User: A phenylalanine on a strand sits amid a candidate binding site on the molybdopterin converting factor from Ignicoccus. How does this nanobody meet it?

Target: MKVKVRFYAYLREKIKEKDEFECDCKTAKELFEELLRRYPELQREREEYKDSGLELGVLINGRDWRHLGEIEGDEVKVSVFPPAAGG

Starting nanobody: EVQLVESGGGLVQPGRSLTLSCAASGFISDDDLYGWYRQAPGKQRELVAAIVDDSTYYIDSVRGRFTISRDNAKNSIYLQMNSLRPEDTALYYCARIDNDFDASPLKLYWGQGTQVTVSS

Modelled complex:
């Protein structure tokens, strides 16, 4: 499937505003793991919030990845944003 | 300078409801990420709910109880909070996260917040 990802807030500067890639992903969990592999800054952000119990915000086709099983369609939109304010 | 003004907080008993409002001094856009954050004493300011276009996000502890909404005509973002619990006690802030070049430094413009206290 084709993935179109957009990064919000300070992630735009640390990574980029938008990107596109191909993923042979069937589930939201697989896509989430692929995002962490492609964008190592995301894993560093998760470590900063680990003790607070906060998790990176990721919407897959407008749905929270944590409550989404299989991904449908040939194209998927992903929104990525931090779980806490950066300043 | 964009200002966001939160209102609607208060002291309520567990199980009650409150509606928070966030009035923006400028136009709001479907393309921007708007969110409600909360901060309890000694904790980070954490995202509670967010809205972009028709898509909504909630942290697990509020999902099913809180509803975020946007009214572009009133330049306002709302948080409907139902079935309130003591752990929801915090100072609540709304914020605009957008992708324009003015937001490239990524400093969120915080208002004073509105206090929500859930206690017997």
């Amino acid at each position: 499937m084709k993935v179109k990802v957009r990064f919000y807030a300070y992630l735009r500067e640390k990574i980029k505003e938008k990107d596109e890639f191909e993923c042979d992903c069937k589930t939201a969990k697989e896509l989430f793991e692929e995002l962490l592999r492609r964008y190592p800054e995301l894993q560093r952000e998760r470590e900063e919030y680990k003790d607070s119990g906060l998790e990176l915000g990721v919407l897959i086709n407008g749905r929270d990845w944590r409550h989404l099983g299989e991904i449908e369609g040939d194209e998927v939109k992903v929104s990525v944003f931090p779980p806490a304010a950066g300043g | 300078e964009v200002q966001l003004v939160e209102s609607g907080g208060g002291l309520v008993q567990p199980g009650r409801s409150l509606t928070l409002s966030c009035a923006a001094s400028g136009f709001i856009s479907d393309d921007d990420l708007y969110g409600w954050y909360r901060q309890a004493p000694g904790k980070q300011r954490e995202l509670v709910a967010a809205i972009v276009d028709d898509s909504t996000y909630y942290i697990d502890s509020v999902r099913g109880r809180f509803t975020i909404s946007r009214d572009n005509a009133k330049n306002s973002i709302y948080l409907q909070m139902n079935s309130l619990r003591p752990e929801d006690t915090a100072l609540y802030y709304c914020a605009r996260i957008d992708n324009d070049f003015d937001a490239s430094p990524l400093k969120l413009y915080w208002g004073q917040g509105t206090q929500v206290t859930v206690s017997s």

Expert: Every structure and outcome here is a computed prediction, with no binding measurement behind it. Numbering runs sequentially along each chain, without an antibody scheme. That ring, target Phe81, lies against binder Leu33, Leu47, Ala50 and Tyr57. The binder's framework meets target Pro83 to Ala85, while its CDR3 loop reaches target Tyr8 and Arg12. Each mutant is compared with the template, the best design so far.

User: Is Ala103Trp likely to make the binder stickier?

Expert: No, likely less sticky. Binder Ala103 in CDR3 only grazes target Arg12, and with tryptophan the binder cannot be placed reliably. The large ring may be hard to accommodate.

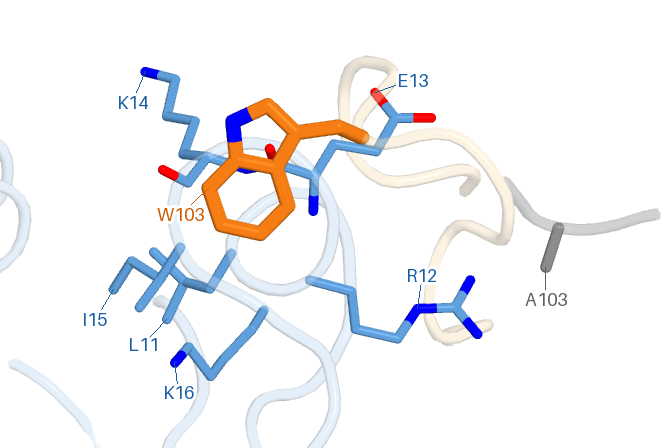
Ala103Trp is overlaid on the template's pose near target Arg12 and Glu13, with the old side chain gray, the new one orange and target residues blue. Dashes in these pictures mark polar contacts in a single prediction; the discussion ignores those that don't recur across predictions.

User: Would you expect Ser104His to destabilise the complex?

Expert: No, predicted stability stays about the same. Binder Ser104 in CDR3 brushes target Glu13 and histidine finds no lasting partner, so little seems at stake. The template keeps serine.

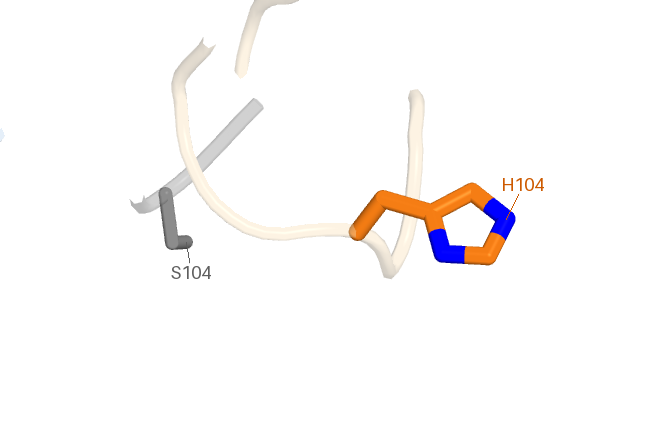
Ser104His is shown with the template overlaid on the new pose and no target residue close enough to draw.

User: In what direction, if any, would Tyr57Met with Asp100Trp move binding?

Expert: Downward, by prediction. Binder Tyr57 in CDR2 rests on target Gly57, Leu59, Asp64 and Phe81, while Asp100 in CDR3 skims target Arg12. The mutant has no dependable pose. Flexible methionine may replace a flat ring poorly, though either substitution could be responsible.

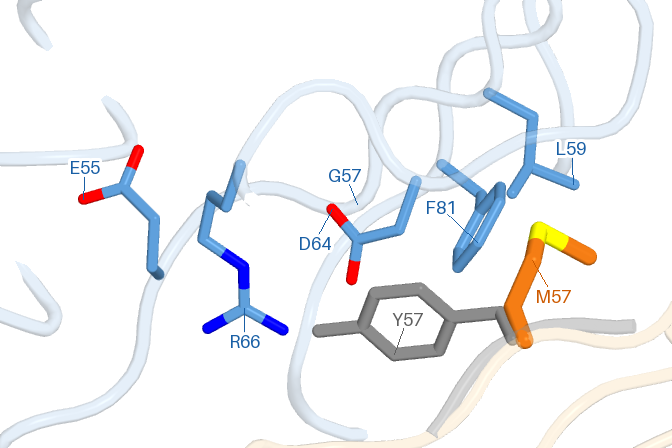
Tyr57Met is overlaid on the template's pose near target Leu59, Asp64 and Phe81.

User: Should Tyr57Val with Asp98Ile be considered a gain-of-binding mutant?

Expert: No, it is predicted to lose binding. Valine removes the same ring, and isoleucine replaces a CDR3 residue whose backbone hydrogen-bonds to target Arg12. Placement is again uncertain, which fits a need for an aromatic at binder position 57 without proving it.

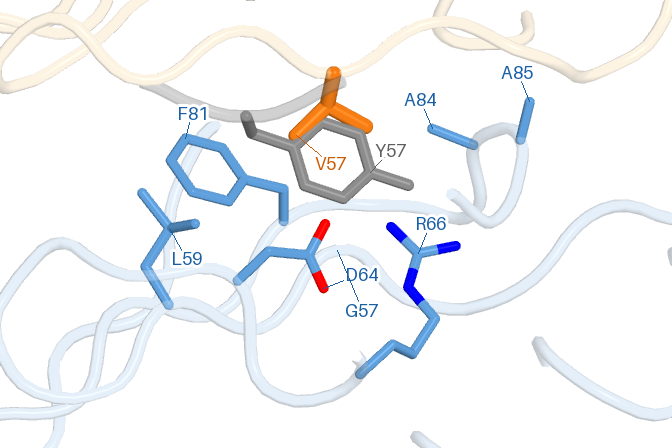
Tyr57Val is shown with target Leu59, Asp64 and Phe81.

User: Predict the consequence of Asn99Tyr with Leu106Phe for target engagement.

Expert: Probably stronger engagement, and this mutant becomes the template. In CDR3, Tyr99 lies against target Arg6 and Tyr8 as asparagine does, though binder positions 98 and 99 lose their backbone hydrogen bonds to target Arg12. Where leucine hardly reaches target Tyr10, binder Phe106 covers target Ala9, Tyr10 and Glu13, and its backbone bonds to that glutamate. Binder Asp31 also gains a salt bridge to target Arg6 and a backbone bond to target Tyr8. The rings plausibly seat the loop better, but their contributions cannot be separated.

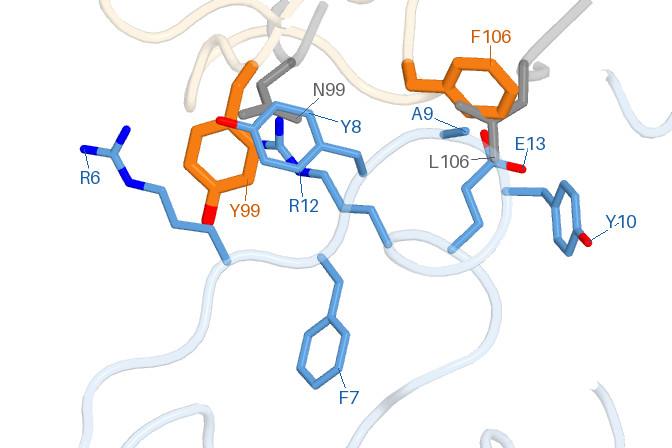
Asn99Tyr and Leu106Phe are shown with target Arg6, Tyr8, Tyr10 and Glu13.

User: Is Ala50Phe with Tyr99Val likely to make the binder stickier?

Expert: No, likely far less sticky. Binder Ala50 in CDR2 sits against target Phe81, where a ring may crowd the interface, and valine removes the ring beside target Arg6 and Tyr8. No trustworthy pose emerges to check either explanation.

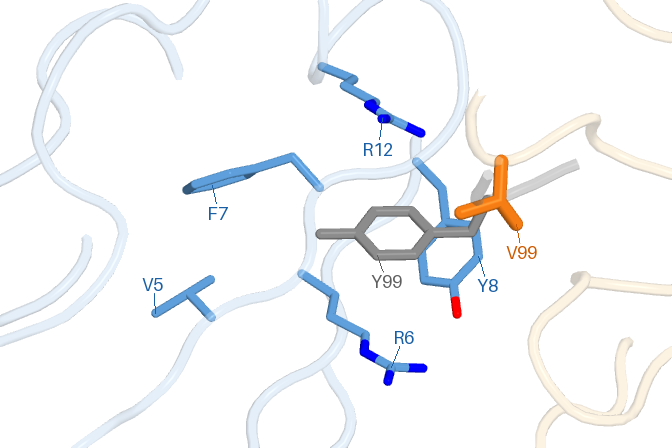
Tyr99Val is overlaid on the template's pose near target Arg6 and Tyr8.

User: Would you expect Tyr99Asp with Pro105Asp to destabilise the complex?

Expert: Yes, the complex is likely destabilised. Binder position 99 trades its packing on target Arg6 and Tyr8 for a backbone bond to target Arg12, and position 105, also in CDR3, lets go of target Glu13. Binder Asp98 replaces Asp31 in the salt bridge to target Arg6, but the new polar contacts apparently fail to compensate.

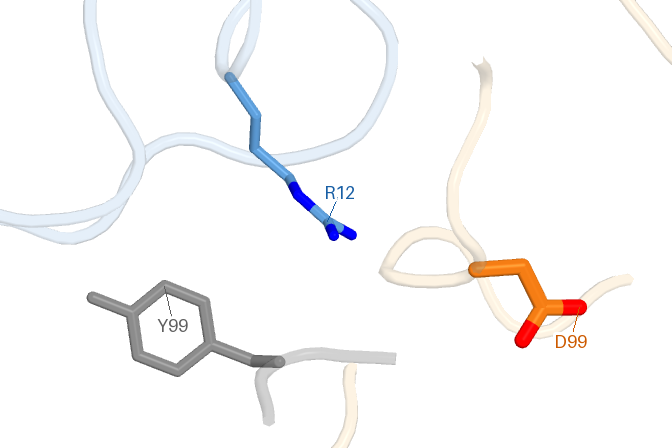
Tyr99Asp is shown near target Arg12, with the template overlaid on the new pose.

User: In what direction, if any, would Tyr57Trp with Asp100Thr move binding?

Expert: Upward in the predictions, and both substitutions join the template. Binder Trp57 keeps the packing on target Gly57, Leu59, Asp64 and Phe81, dropping target Arg66 but hydrogen-bonding to Asp64. Binder position 100 bonds to target Arg12 through its backbone both before and after. The broader indole ring is a plausible cause, though threonine may contribute.

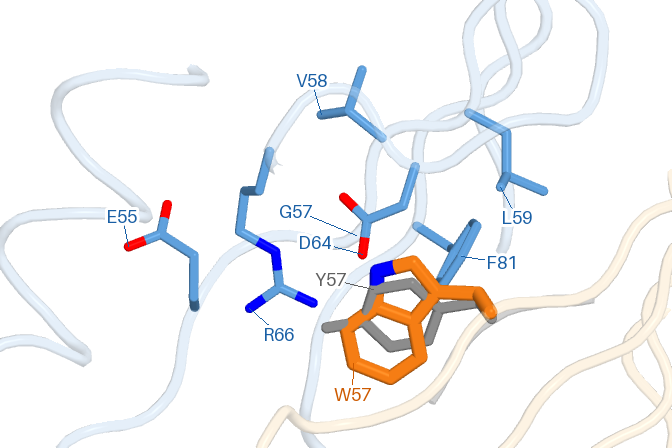
Tyr57Trp is shown with target Leu59, Asp64, Arg66 and Phe81.

User: Should Trp57Tyr with Tyr99Asp be considered a gain-of-binding mutant?

Expert: No, it is expected to lose binding. Binder Tyr57 keeps the packing but lacks the bond to target Asp64, and binder Asp99 leaves target Arg6 and Tyr8. The pose shifts, separating binder Ala50 from target Phe81 and breaking binder Asp31's salt bridge.

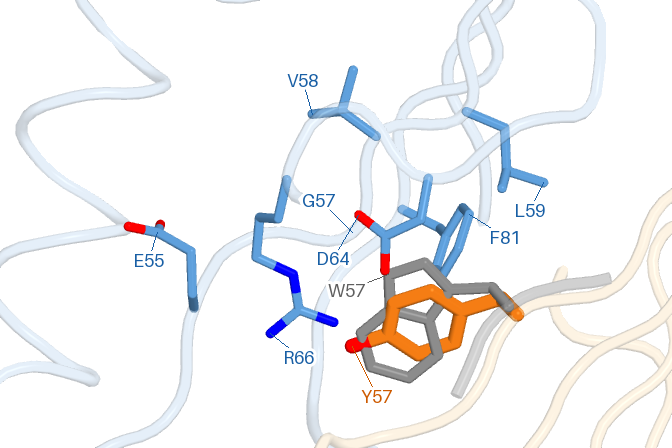
Trp57Tyr is shown with target Leu59, Asp64 and Phe81.

User: Predict the consequence of Asp32Lys with Tyr99Leu for target engagement.

Expert: Probably much weaker engagement. Binder Asp32 in CDR1 only brushes target Tyr8, but lysine reverses a charge in the neighbourhood of target Arg6, while leucine lacks tyrosine's flat face. Either could hurt, and the mutant's placement is too uncertain to say which.

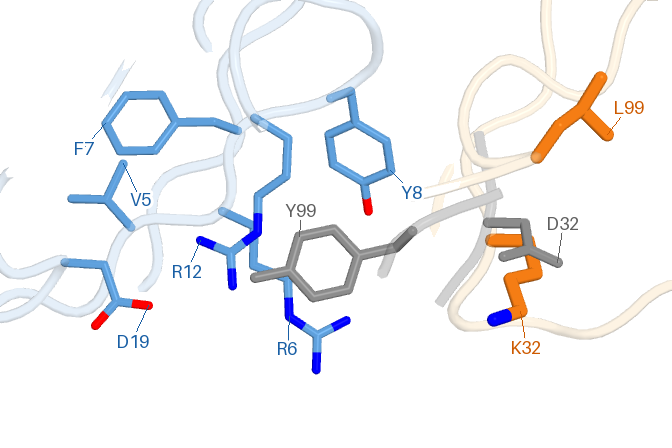
Tyr99Leu and Asp32Lys are overlaid on the template's pose near target Arg6 and Tyr8.

User: Is Leu33Lys with Tyr58Phe likely to make the binder stickier?

Expert: No, likely much less sticky, with no reliable pose. Binder Leu33 in CDR1 nestles against target Tyr8 and Phe81, where burying a charge could be costly. Binder Tyr58 in CDR2 bonds to target Arg66 through its backbone, which phenylalanine could also do, so lysine is the likelier cause.

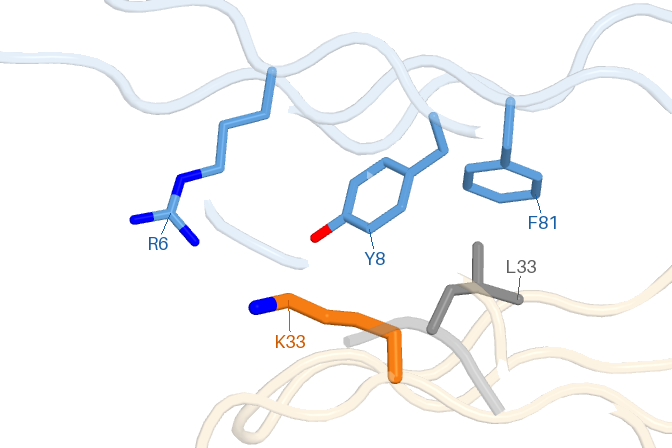
Leu33Lys is overlaid on the template's pose near target Arg6, Tyr8 and Phe81.

User: Would you expect Trp57Tyr with Tyr99Asn to destabilise the complex?

Expert: Yes, the predicted destabilisation is large. Binder Tyr57 lacks the bond to target Asp64, binder Asn99 loses hold of target Arg6 and Tyr8, and binder Thr100 no longer bonds to target Arg12. Asparagine does make contacts in the starting design, so its behaviour seems to depend on the surrounding loop.

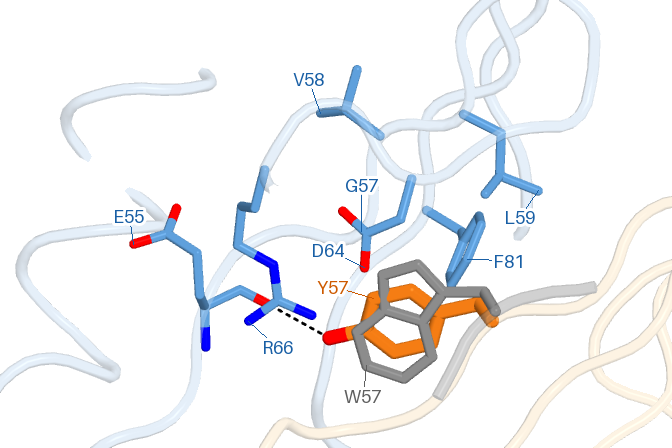
Trp57Tyr is shown beside target Gly57, Asp64 and Phe81.

User: In what direction, if any, would Tyr99Trp with Phe106Asn move binding?

Expert: Sharply downward, as modelled. Neither new residue keeps a steady contact, whereas the old pair spans target Arg6, Tyr8, Ala9, Tyr10 and Glu13. Binder Asp31 also loses its salt bridge. Tryptophan may be too bulky, or asparagine too small and polar.

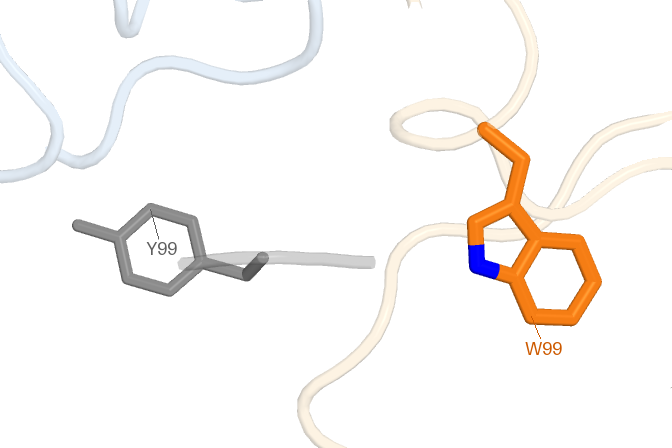
Tyr99Trp is shown with the template overlaid on the new pose and no target residue within drawing range.

User: Should Ser55Ile with Phe106Arg be considered a gain-of-binding mutant?

Expert: No, predicted binding falls steeply. Binder Ser55 in CDR2 sits against target Gly62, where branched isoleucine may not fit. Arginine might in principle pair with target Glu13, but it gives up the ring against target Ala9 and Tyr10. Without a credible pose, the cause stays open.

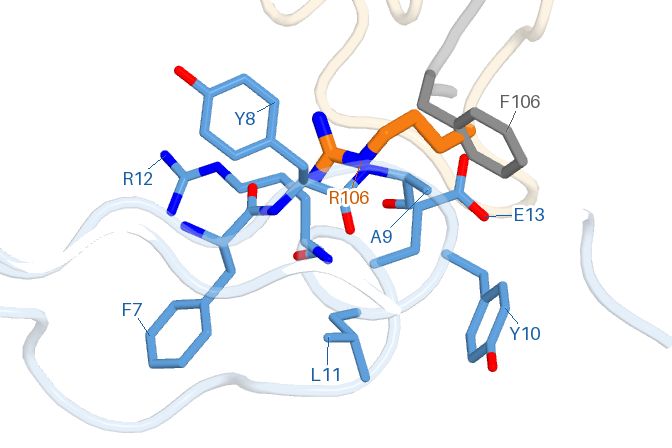
Phe106Arg is overlaid on the template's pose near target Ala9, Tyr10 and Glu13.

User: Predict the consequence of Leu108Thr for target engagement.

Expert: Probably stronger engagement, and threonine enters the template. Binder Leu108 in CDR3 just grazes target Ala85, and threonine has no steady target contact, although binder Gln44 regains its packing on target Ala84. The gain belongs to this substitution alone, but the contacts do little to explain it.

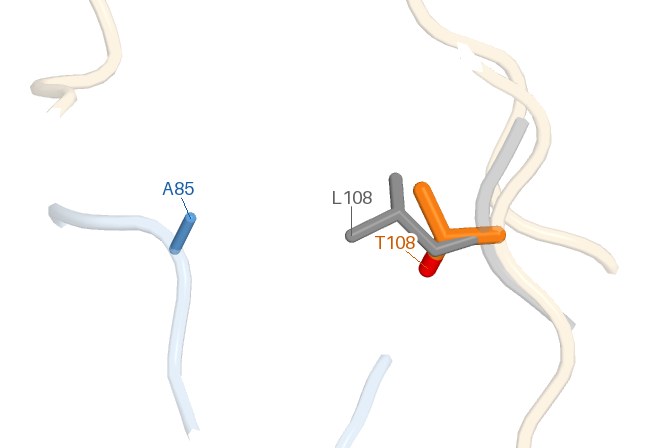
Leu108Thr is shown with target Ala85.

User: Is Leu33Tyr with Phe106Tyr likely to make the binder stickier?

Expert: No, likely far less sticky. Both tyrosines keep their predecessors' partners, but binder Gln44, Leu47 and Ala50 lose packing on target Ala84, Pro83 and Phe81 respectively, while binder Val52 picks up that phenylalanine. Extra bulk at binder position 33 may lift its neighbours away, though the hydroxyl at 106 could also matter.

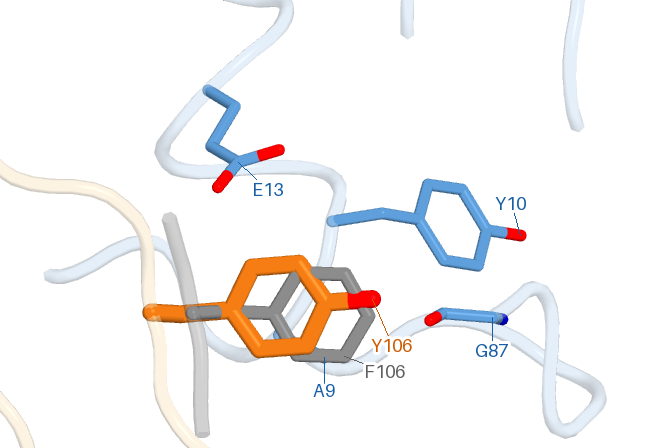
Phe106Tyr is shown with target Ala9, Tyr10 and Glu13.

User: Would you expect Trp57Tyr with Tyr99Asp to destabilise the complex, now that the template carries Thr108?

Expert: Yes, it is likely greatly destabilised. Binder position 57 loses target Gly57 while gaining a hydrogen bond to target Arg66, and binder Asp99 leaves target Arg6 and Tyr8, merely skimming Arg12. Binder Tyr58 also loses its backbone bond to target Arg66, and binder Glu46 parts from target Leu54.

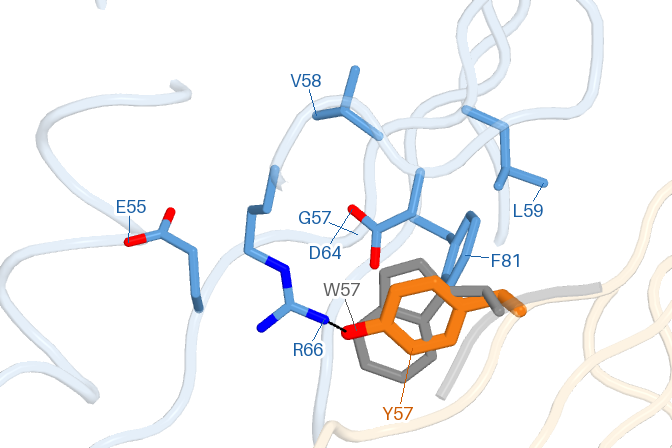
Trp57Tyr is shown with target Gly57, Leu59, Arg66 and Phe81.

User: Which design comes out best overall?

Expert: The template carrying Tyr57Trp, Asn99Tyr, Asp100Thr, Leu106Phe and Leu108Thr. It is predicted to be far better than the start, with a confidently modelled interface.

Final nanobody: EVQLVESGGGLVQPGRSLTLSCAASGFISDDDLYGWYRQAPGKQRELVAAIVDDSTWYIDSVRGRFTISRDNAKNSIYLQMNSLRPEDTALYYCARIDYTFDASPFKTYWGQGTQVTVSS

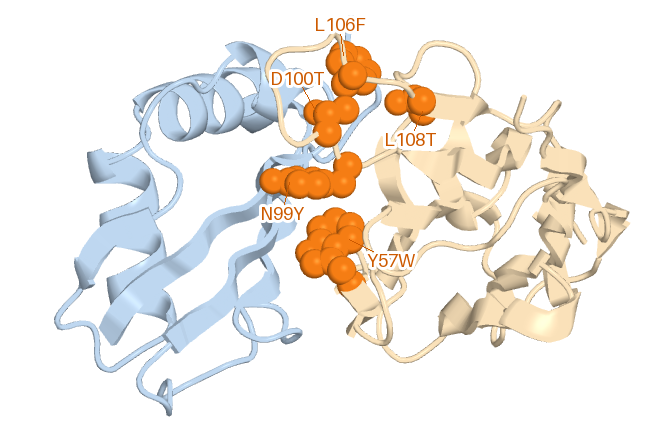
The final complex shows the target in pale blue and the binder in pale orange, with side chains that differ from the start as orange spheres.

User: What does this target want from a binder?

Expert: The predictions favor particular rings at three binder positions: tryptophan at 57 over target Leu59 and Phe81, tyrosine at 99 against target Arg6 and Tyr8, and phenylalanine at 106 against target Ala9, Tyr10 and Glu13. They also favor keeping the binder's aliphatic Leu33 and small Ala50 beside target Phe81. These preferences are inferred from paired substitutions; only the benefit of threonine at binder position 108 is isolated.

Around that core, the best design has binder Asp31 and Asp60 paired with target Arg6 and Arg66, and framework backbone bonds to target Pro83 and Ala85. The predictions argue against charge or extra bulk beside target Phe81, tryptophan at binder position 103, and replacing any of the three rings, even with another aromatic.